# Side-chain replacements in a nanobody against a Moritella DUF2787 protein

The target is a DUF2787 domain-containing protein from Moritella, possibly just one domain of it.

Target sequence: MKLNFDSDSLLVPVTQDLMNLLAKVAQEQEIPTGTNTIVFNFRDSTYSNKKGGYHPVEISITCNGGLWQFDYITSFSYQGYPYPELAKEIDFDMSNGTGLVYPLPMRALHEVMDFYPTWEMNFIDYQDSGAFDEVKLSTF

Starting nanobody: QVQLVESGGALVQPGGSLRLSCAASGFTISIDILRWYRQAPGKEREWVAGMLGGSGITSYEDSVKGRFTISRDDARNTVYLQMNSLKPEDTAVYYCNVYLFREYWGQGTQVTVSS

Backbone model:
Amino acid sequence: MKLNFDSDSLLVPVTQDLMNLLAKVAQEQEIPTGTNTIVFNFRDSTYSNKKGGYHPVEISITCNGGLWQFDYITSFSYQGYPYPELAKEIDFDMSNGTGLVYPLPMRALHEVMDFYPTWEMNFIDYQDSGAFDEVKLSTF
Amino acid sequence: QVQLVESGGALVQPGGSLRLSCAASGFTISIDILRWYRQAPGKEREWVAGMLGGSGITSYEDSVKGRFTISRDDARNTVYLQMNSLKPEDTAVYYCNVYLFREYWGQGTQVTVSS
């Protein structure tokens, strides 16, 4: 499947490197005809509350008029006491125009978007080095 | 290897001030999420303050807002927590924390506020 992204709709400075990474992942998997939304889930299968590891990442894209747009880019960590559970840690939510960096309060996306390039560079580097050994797609 | 070492904890009277330091090695703090946490005896660790790398946006837990200030010195690769108008309920071990898709913690420094 070929992913043509809508560069004019970007609310955070997503690079061509991330777009190429997602396109490569989508090409490697069978995606049903008529799919309009793809949710990418990147996981370190060894990540646990006690051992640590690389925090899971979820990226959602939706096709509008033949062009793909980013809905959100999110990482998760174990949070809470005494029984930690996975919850949103860093969230660039383009659909709602909000951003989250746990435990900071939710803010308007533009207030946290200066962090996005650092986050993206680290994510791509970790994916390229094999930190996320499980990559799953959910299609709609 | 990433290391974080806190210092500056002390016994102070109510209304006093302290500055905590967190010296970092093995990474550059200016590009990361910087956080201070504290833990009182018998309680869970709680977030106190944070600063975003790059932008420098800061945020604070409500009970310390206006009294505590997080800052950094990029040349010394060090994070600070300036604590003013200290109260007995601020008594805790203070930890610095950074995030690069994995969390790193310091060993903590004890702050005791007692009359």

Residues are numbered sequentially along each chain, without an antibody numbering scheme. Nothing here is measured: the structures are computed, and each verdict on binding reflects how a structure prediction model scores the interface.

The starting binder uses all three CDR loops and part of its framework. In CDR3, Phe101 nestles among the target's Val57, Trp119, Asn122, Phe123, Tyr126 and Phe132, with Tyr99, Leu100 and Arg102 making contacts alongside. In CDR1, Ile33 rests on the target's Ile90 and Phe115, while Arg35 forms a salt bridge with Glu89. The binder's Trp47, Leu52 and Ser59 gather around the target's Leu104.

Each mutant is built on and compared with the reference, meaning the best design so far.

## 1. Asparagine in place of Leu52

The binder's Leu52, in CDR2, lies against the target's Val101 and Leu104. The mutant is inferior by the score, so leucine stays. No reliable pose emerges with asparagine. Its amide probably suits these nonpolar neighbours poorly, since they offer no side-chain hydrogen bonds to repay the loss of water.

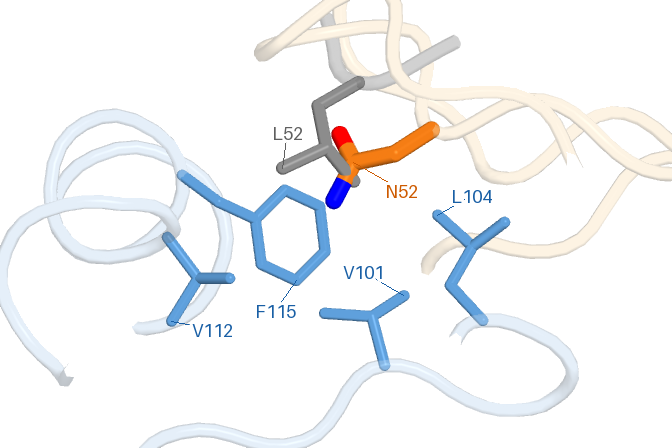
Asparagine (orange) in place of Leu52 (gray), with the target's Val101, Leu104, Val112 and Phe115 in blue. In every panel, a dashed line is a polar contact in that particular model; the text follows the consensus of the predictions, so the two can differ.

## 2. Proline in place of Gly53

Gly53, also in the binder's CDR2, only grazes the target's helical Phe115. This mutant scores as superior and becomes the reference. Proline rests on Phe115 and Thr118, and the binder's Leu100 gains contact with Trp119. The ring likely adds compact nonpolar surface while holding the loop in a favourable shape.

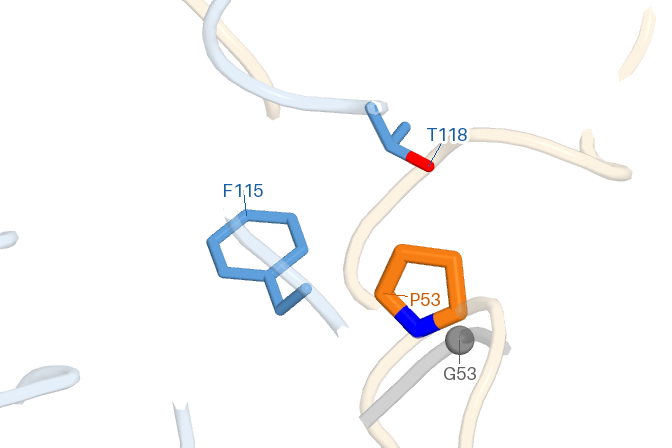
Proline in place of Gly53, with the target's Phe115 and Thr118.

## 3. Serine in place of Phe101

The binder's Phe101 fills a pocket lined by the target's Val57, Trp119, Asn122, Phe123 and Tyr126, and shares a backbone hydrogen bond with His55. By the score, serine is far inferior, and the reference stands. The model cannot place the mutant with confidence. A small polar side chain would leave this largely aromatic pocket empty, presumably removing a main anchor.

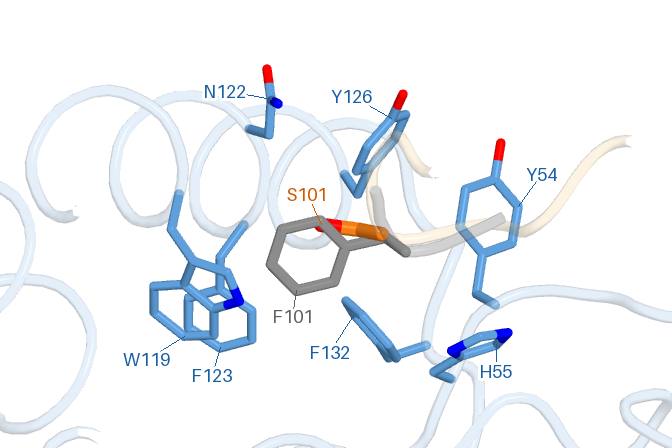
Serine in place of Phe101, with target residues including His55, Trp119, Phe123 and Tyr126.

## 4. Asparagine in place of Ile57

In CDR2, the binder's Ile57 just brushes the target's Glu111. The score comes out about level, and isoleucine is retained. Asparagine makes the same marginal contact, suggesting an edge position where polarity matters little.

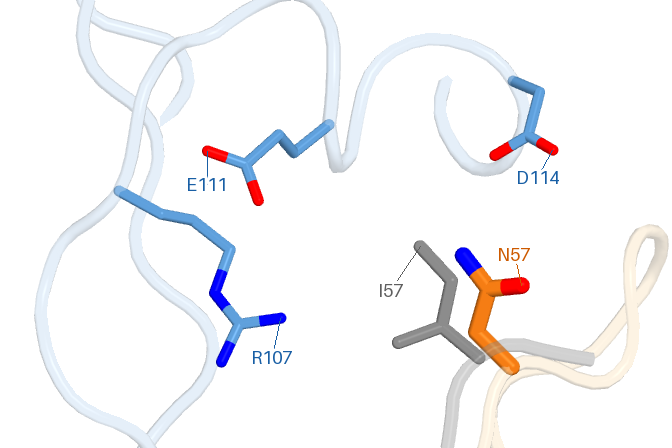
Asparagine in place of Ile57, with the target's Arg107, Glu111 and Asp114.

## 5. Serine in place of Ile33

The binder's Ile33 reaches from CDR1 to the target's Ile90, on a strand, and Phe115, on a helix. The mutant proves far inferior by the score and is dropped. It has no dependable pose. Serine is probably too short and polar to span these two hydrophobic side chains.

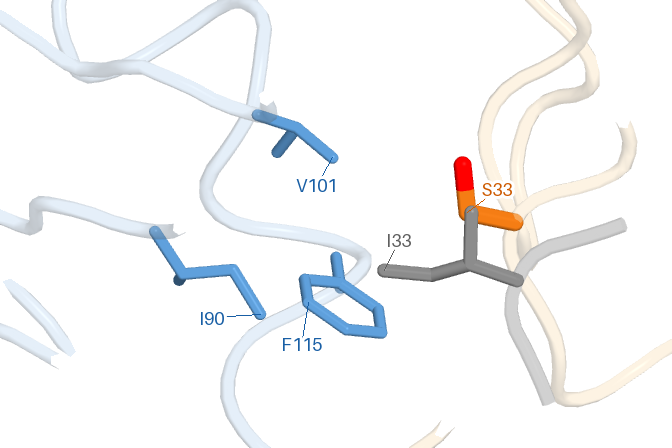
Serine in place of Ile33, with the target's Ile90, Val101 and Phe115.

## 6. Phenylalanine in place of Tyr99

Tyr99, in the binder's CDR3, leans on the target's Glu89 and Ile90. The score rates phenylalanine superior, making this the new reference. The ring keeps the same partners, so the contacts do not explain the gain. Possibly tyrosine's hydroxyl is partly buried without a good hydrogen bond, a cost phenylalanine avoids.

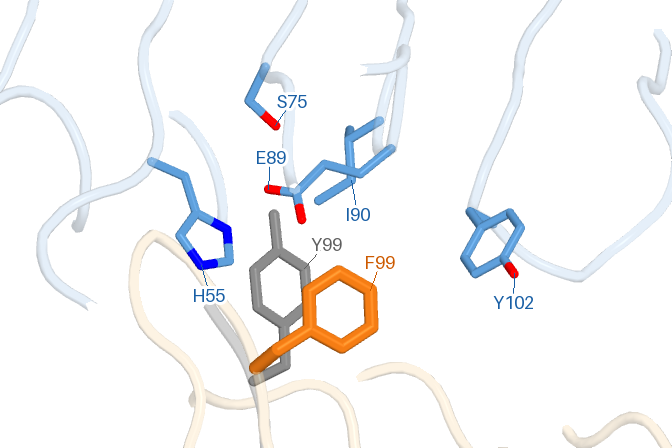
Phenylalanine in place of Tyr99, with target residues including His55, Glu89 and Ile90.

## 7. Valine in place of Leu100

The binder's Leu100, in CDR3, now sits against Phe115 and Asn122 on the target's helix. Valine is far inferior by the score, and leucine remains. The prediction settles on no convincing pose. Although nonpolar, valine is shorter and branches next to the backbone, so it may lack the reach this site needs.

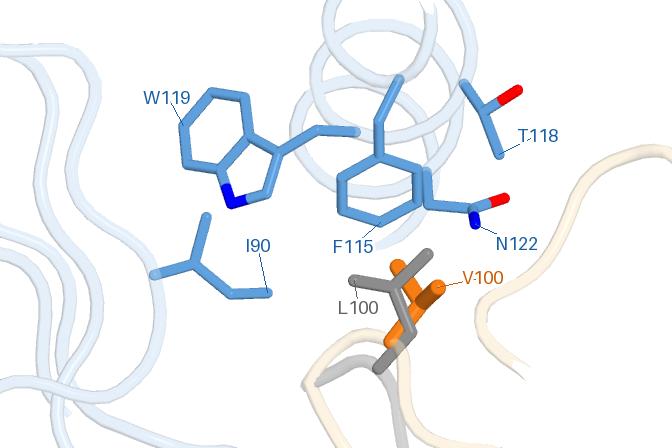
Valine in place of Leu100, with target residues including Phe115, Trp119 and Asn122.

## 8. Leucine in place of Ile33

In the reference, the binder's Ile33 still bridges the target's Ile90 and Phe115. Its isomer scores as far inferior and is not kept.

Leucine touches the target's Val101 instead, and the binder's Leu100 loses its packing with Phe115 and Asn122. The mutant gains a salt bridge from the binder's Arg35 to Glu89 and a backbone hydrogen bond from Leu100 to Tyr126, but these evidently do not compensate. With size and hydrophobicity essentially unchanged, the branching pattern seems to be what matters.

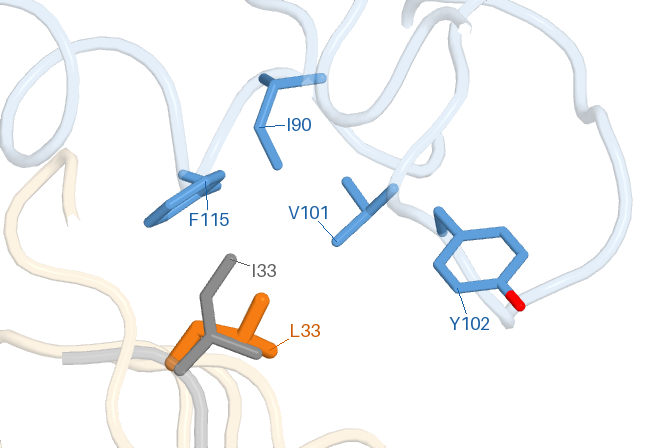
Leucine in place of Ile33, with the target's Ile90, Val101, Tyr102 and Phe115.

## 9. Valine in place of Pro53

The binder's Pro53 lies on the target's Phe115 and Thr118. The score marks valine as far inferior, so proline stays. No trustworthy pose is found. Since even glycine supports a pose, nonpolar bulk alone is unlikely to explain proline's advantage. The loop may need a backbone shape that glycine permits, proline favours and valine resists.

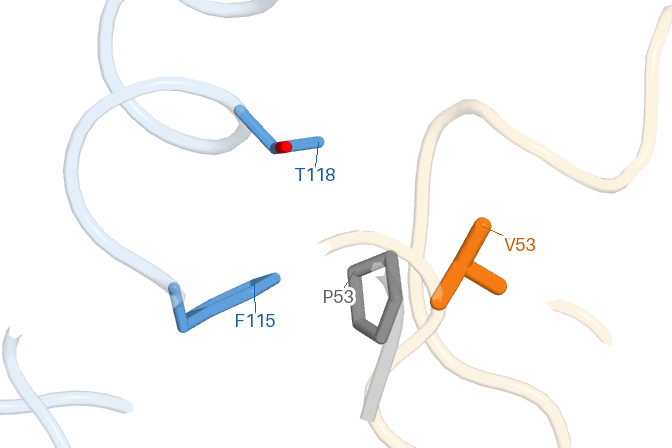
Valine in place of Pro53, with the target's Phe115 and Thr118.

## 10. Valine in place of Arg35

The binder's Arg35, in CDR1, hydrogen-bonds to the backbone of the target's Tyr102, though its initial salt bridge is absent in this reference. The mutant is far superior by the score and takes over as the reference.

Valine contacts the target's Pro103, as does the binder's framework Tyr37. The binder's Trp47 gains Pro105 and its Ile33 gains Val101, while Pro53 loses Thr118. Removing a long, charged side chain probably lets the target's proline-rich loop settle against a nonpolar surface, which appears to be worth more than the hydrogen bond.

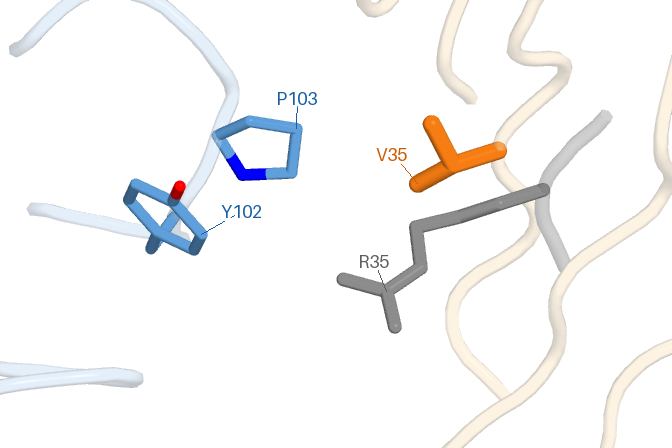
Valine in place of Arg35, with the target's Tyr102 and Pro103.

## 11. Leucine in place of Ile57

The binder's Ile57 now lies along the target's Arg107. Leucine is roughly equivalent by the score, leaving the reference unchanged. It keeps the contact with Arg107. Together with the asparagine mutant, this points to a site that is tolerant of both shape and polarity.

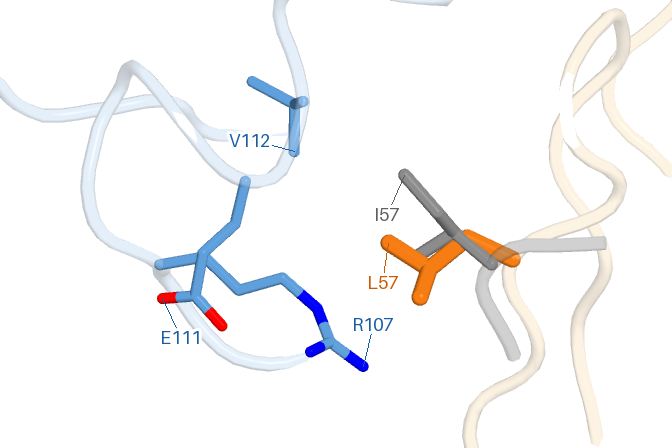
Leucine in place of Ile57, with the target's Arg107, Glu111 and Val112.

## 12. Proline in place of Arg102

Arg102, in the binder's CDR3, rests against the target's loop residue Tyr54. This mutant scores as far inferior and is set aside.

Proline makes no lasting contact with the target. The binder's Phe99 and Leu100 pick up Phe115 and Thr118 respectively, but Ile33 loses Ile90, Leu52 loses Val101 and Ile57 loses Arg107. Proline's constrained backbone may distort CDR3 beside the Phe101 anchor, with effects that spread across the interface.

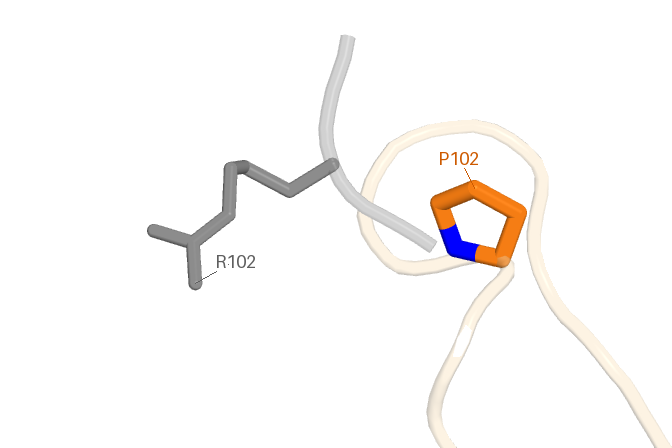
Proline in place of Arg102, with the old binder laid onto the new pose and no target residue near enough to draw.

## 13. Tyrosine in place of Ile33

The binder's Ile33 now fits among the target's Ile90, Val101 and Phe115. By the score, tyrosine is far inferior, and isoleucine holds its place.

Tyrosine meets the target's Val101, Tyr102 and Leu104 and hydrogen-bonds to the Tyr102 backbone, abandoning Ile90 and Phe115. The binder's Leu52 gains Leu104, but Tyr37 loses Pro103, Trp47 loses Pro105 and Thr58 loses its backbone hydrogen bond to Arg107. The ring seems too large for the original niche. Smaller, isomeric and larger replacements all fare badly here, which suggests a close fit to isoleucine's shape.

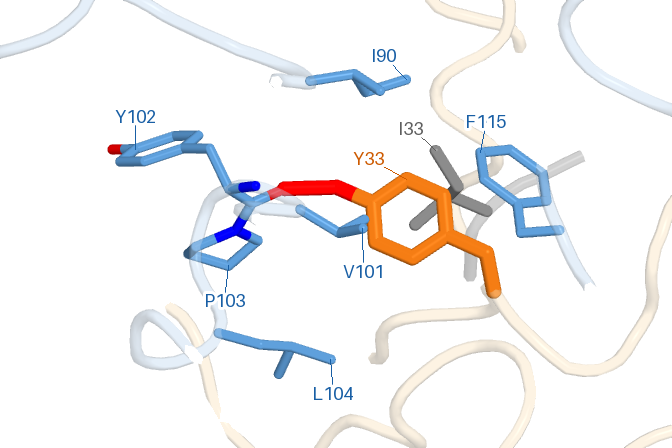
Tyrosine in place of Ile33, with target residues including Ile90, Val101, Tyr102 and Phe115.

## 14. Glycine in place of Arg102

The binder's Arg102 has the target's Tyr54 as its partner. Glycine comes out far inferior by the score, so arginine stays.

The new residue has no stable target contact, and the pose shifts. The binder's Ile31 gains a backbone hydrogen bond to Thr118, its Ile57 moves from Arg107 to Glu111, and its Phe99 reaches Phe115. As with proline, the binder's Ile33 and Leu52 lose Ile90 and Val101. Losing the Tyr54 contact, loosening CDR3, or both could be responsible.

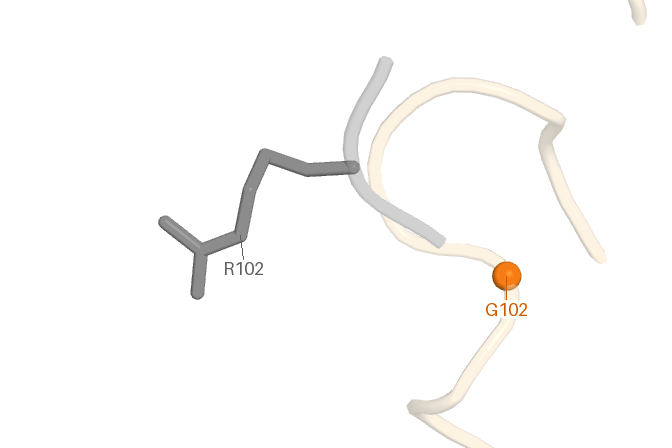
Glycine in place of Arg102, with the old binder laid onto the new pose and no target residue within drawing range.

## 15. Serine in place of Leu100

The binder's Leu100 covers the target's Phe115 and Asn122. The score finds the mutant far inferior, and it goes no further. Serine hydrogen-bonds to Asn122 but no longer reaches Phe115, while the binder's Ile57 gains Glu111. As the valine mutant also suggests, this site probably needs leucine's nonpolar reach, for which a hydrogen bond is a poor substitute.

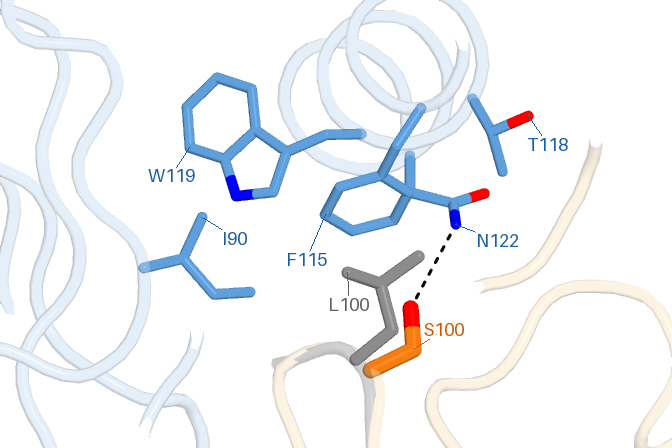
Serine in place of Leu100, with target residues including Phe115, Thr118 and Asn122.

## 16. Valine in place of Arg102

The reference again supplies Arg102, lying against the target's Tyr54. Valine is about on a par by the score, and arginine is kept. Unlike proline and glycine, valine preserves the Tyr54 contact. The charge therefore seems dispensable, provided the residue has an ordinary backbone and a side chain that meets the ring.

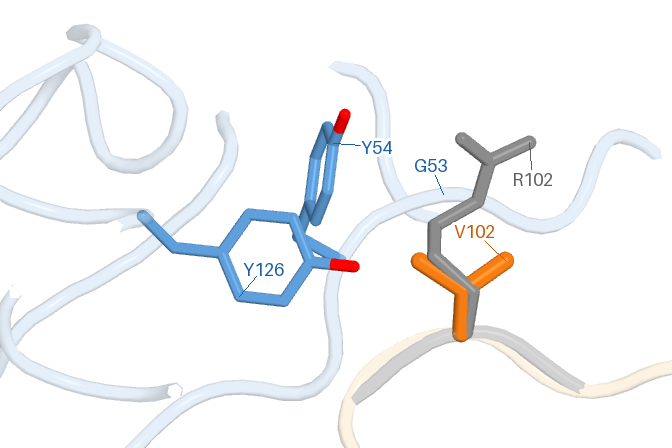
Valine in place of Arg102, with the target's Gly53, Tyr54 and Tyr126.

## 17. Proline in place of Phe101

The binder's Phe101 still occupies the pocket around the target's Trp119, Phe123 and Tyr126, its backbone bonded to His55. Proline is far inferior by the score and is discarded. The model gives no credible pose. Like serine, proline is probably too small for the pocket, and its ring may also disturb the backbone pairing with His55.

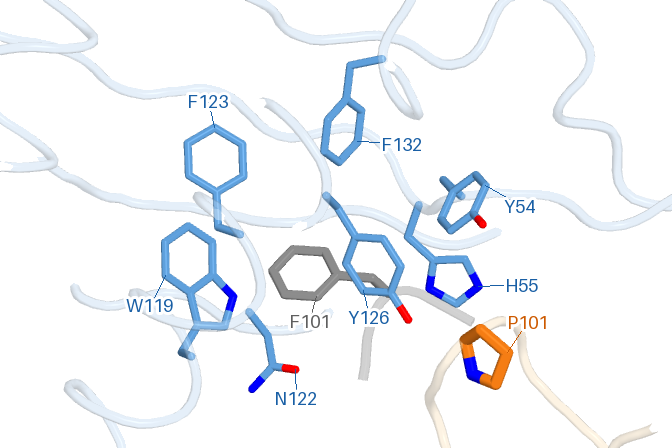
Proline in place of Phe101, laid onto the earlier design's pose, with target residues including His55, Trp119, Phe123 and Tyr126.

## The best design and what the target wants

The best design is mutant 10, which carries proline in place of Gly53, phenylalanine in place of Tyr99 and valine in place of Arg35. It is far superior to the start by the score, and its interface is predicted with confidence.

Final sequence: QVQLVESGGALVQPGGSLRLSCAASGFTISIDILVWYRQAPGKEREWVAGMLPGSGITSYEDSVKGRFTISRDDARNTVYLQMNSLKPEDTAVYYCNVFLFREYWGQGTQVTVSS

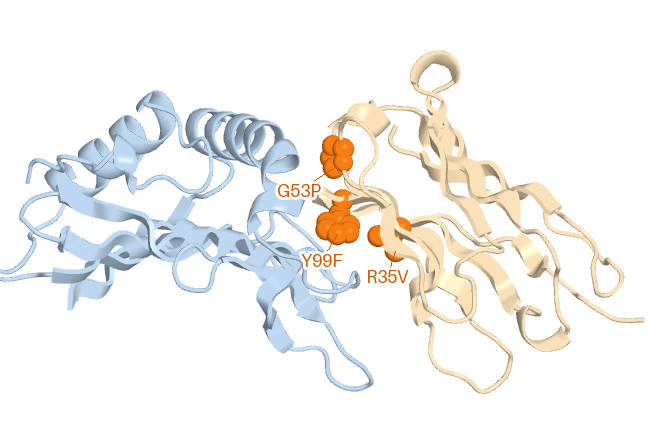
The whole final complex, with the target pale blue, the binder pale orange and the side chains that differ from the start as orange spheres.

The predictions favour a closely fitted, mostly nonpolar interface. In CDR3, they call for phenylalanine at binder position 101 to fill the pocket around the target's Trp119, Phe123 and Tyr126, leucine at 100 to reach Phe115 and Asn122, and phenylalanine over tyrosine at 99, beside Glu89 and Ile90.

In CDR1, they favour isoleucine at 33, among the target's Ile90, Val101 and Phe115. At 35 they prefer compact, nonpolar valine to arginine, joining the binder's Tyr37 and Trp47 against the target's loop from Pro103 to Pro105. In CDR2, they prefer leucine at 52 and proline at 53. Binder position 57 accepts isoleucine, leucine or asparagine, and 102 accepts arginine or valine against the target's Tyr54.

The predictions argue against shrinking binder residues 100 or 101, reshaping 33, or placing asparagine at 52, valine at 53, or glycine or proline at 102. Above all, they discourage trading well-fitted hydrophobic packing for an isolated hydrogen bond or salt bridge.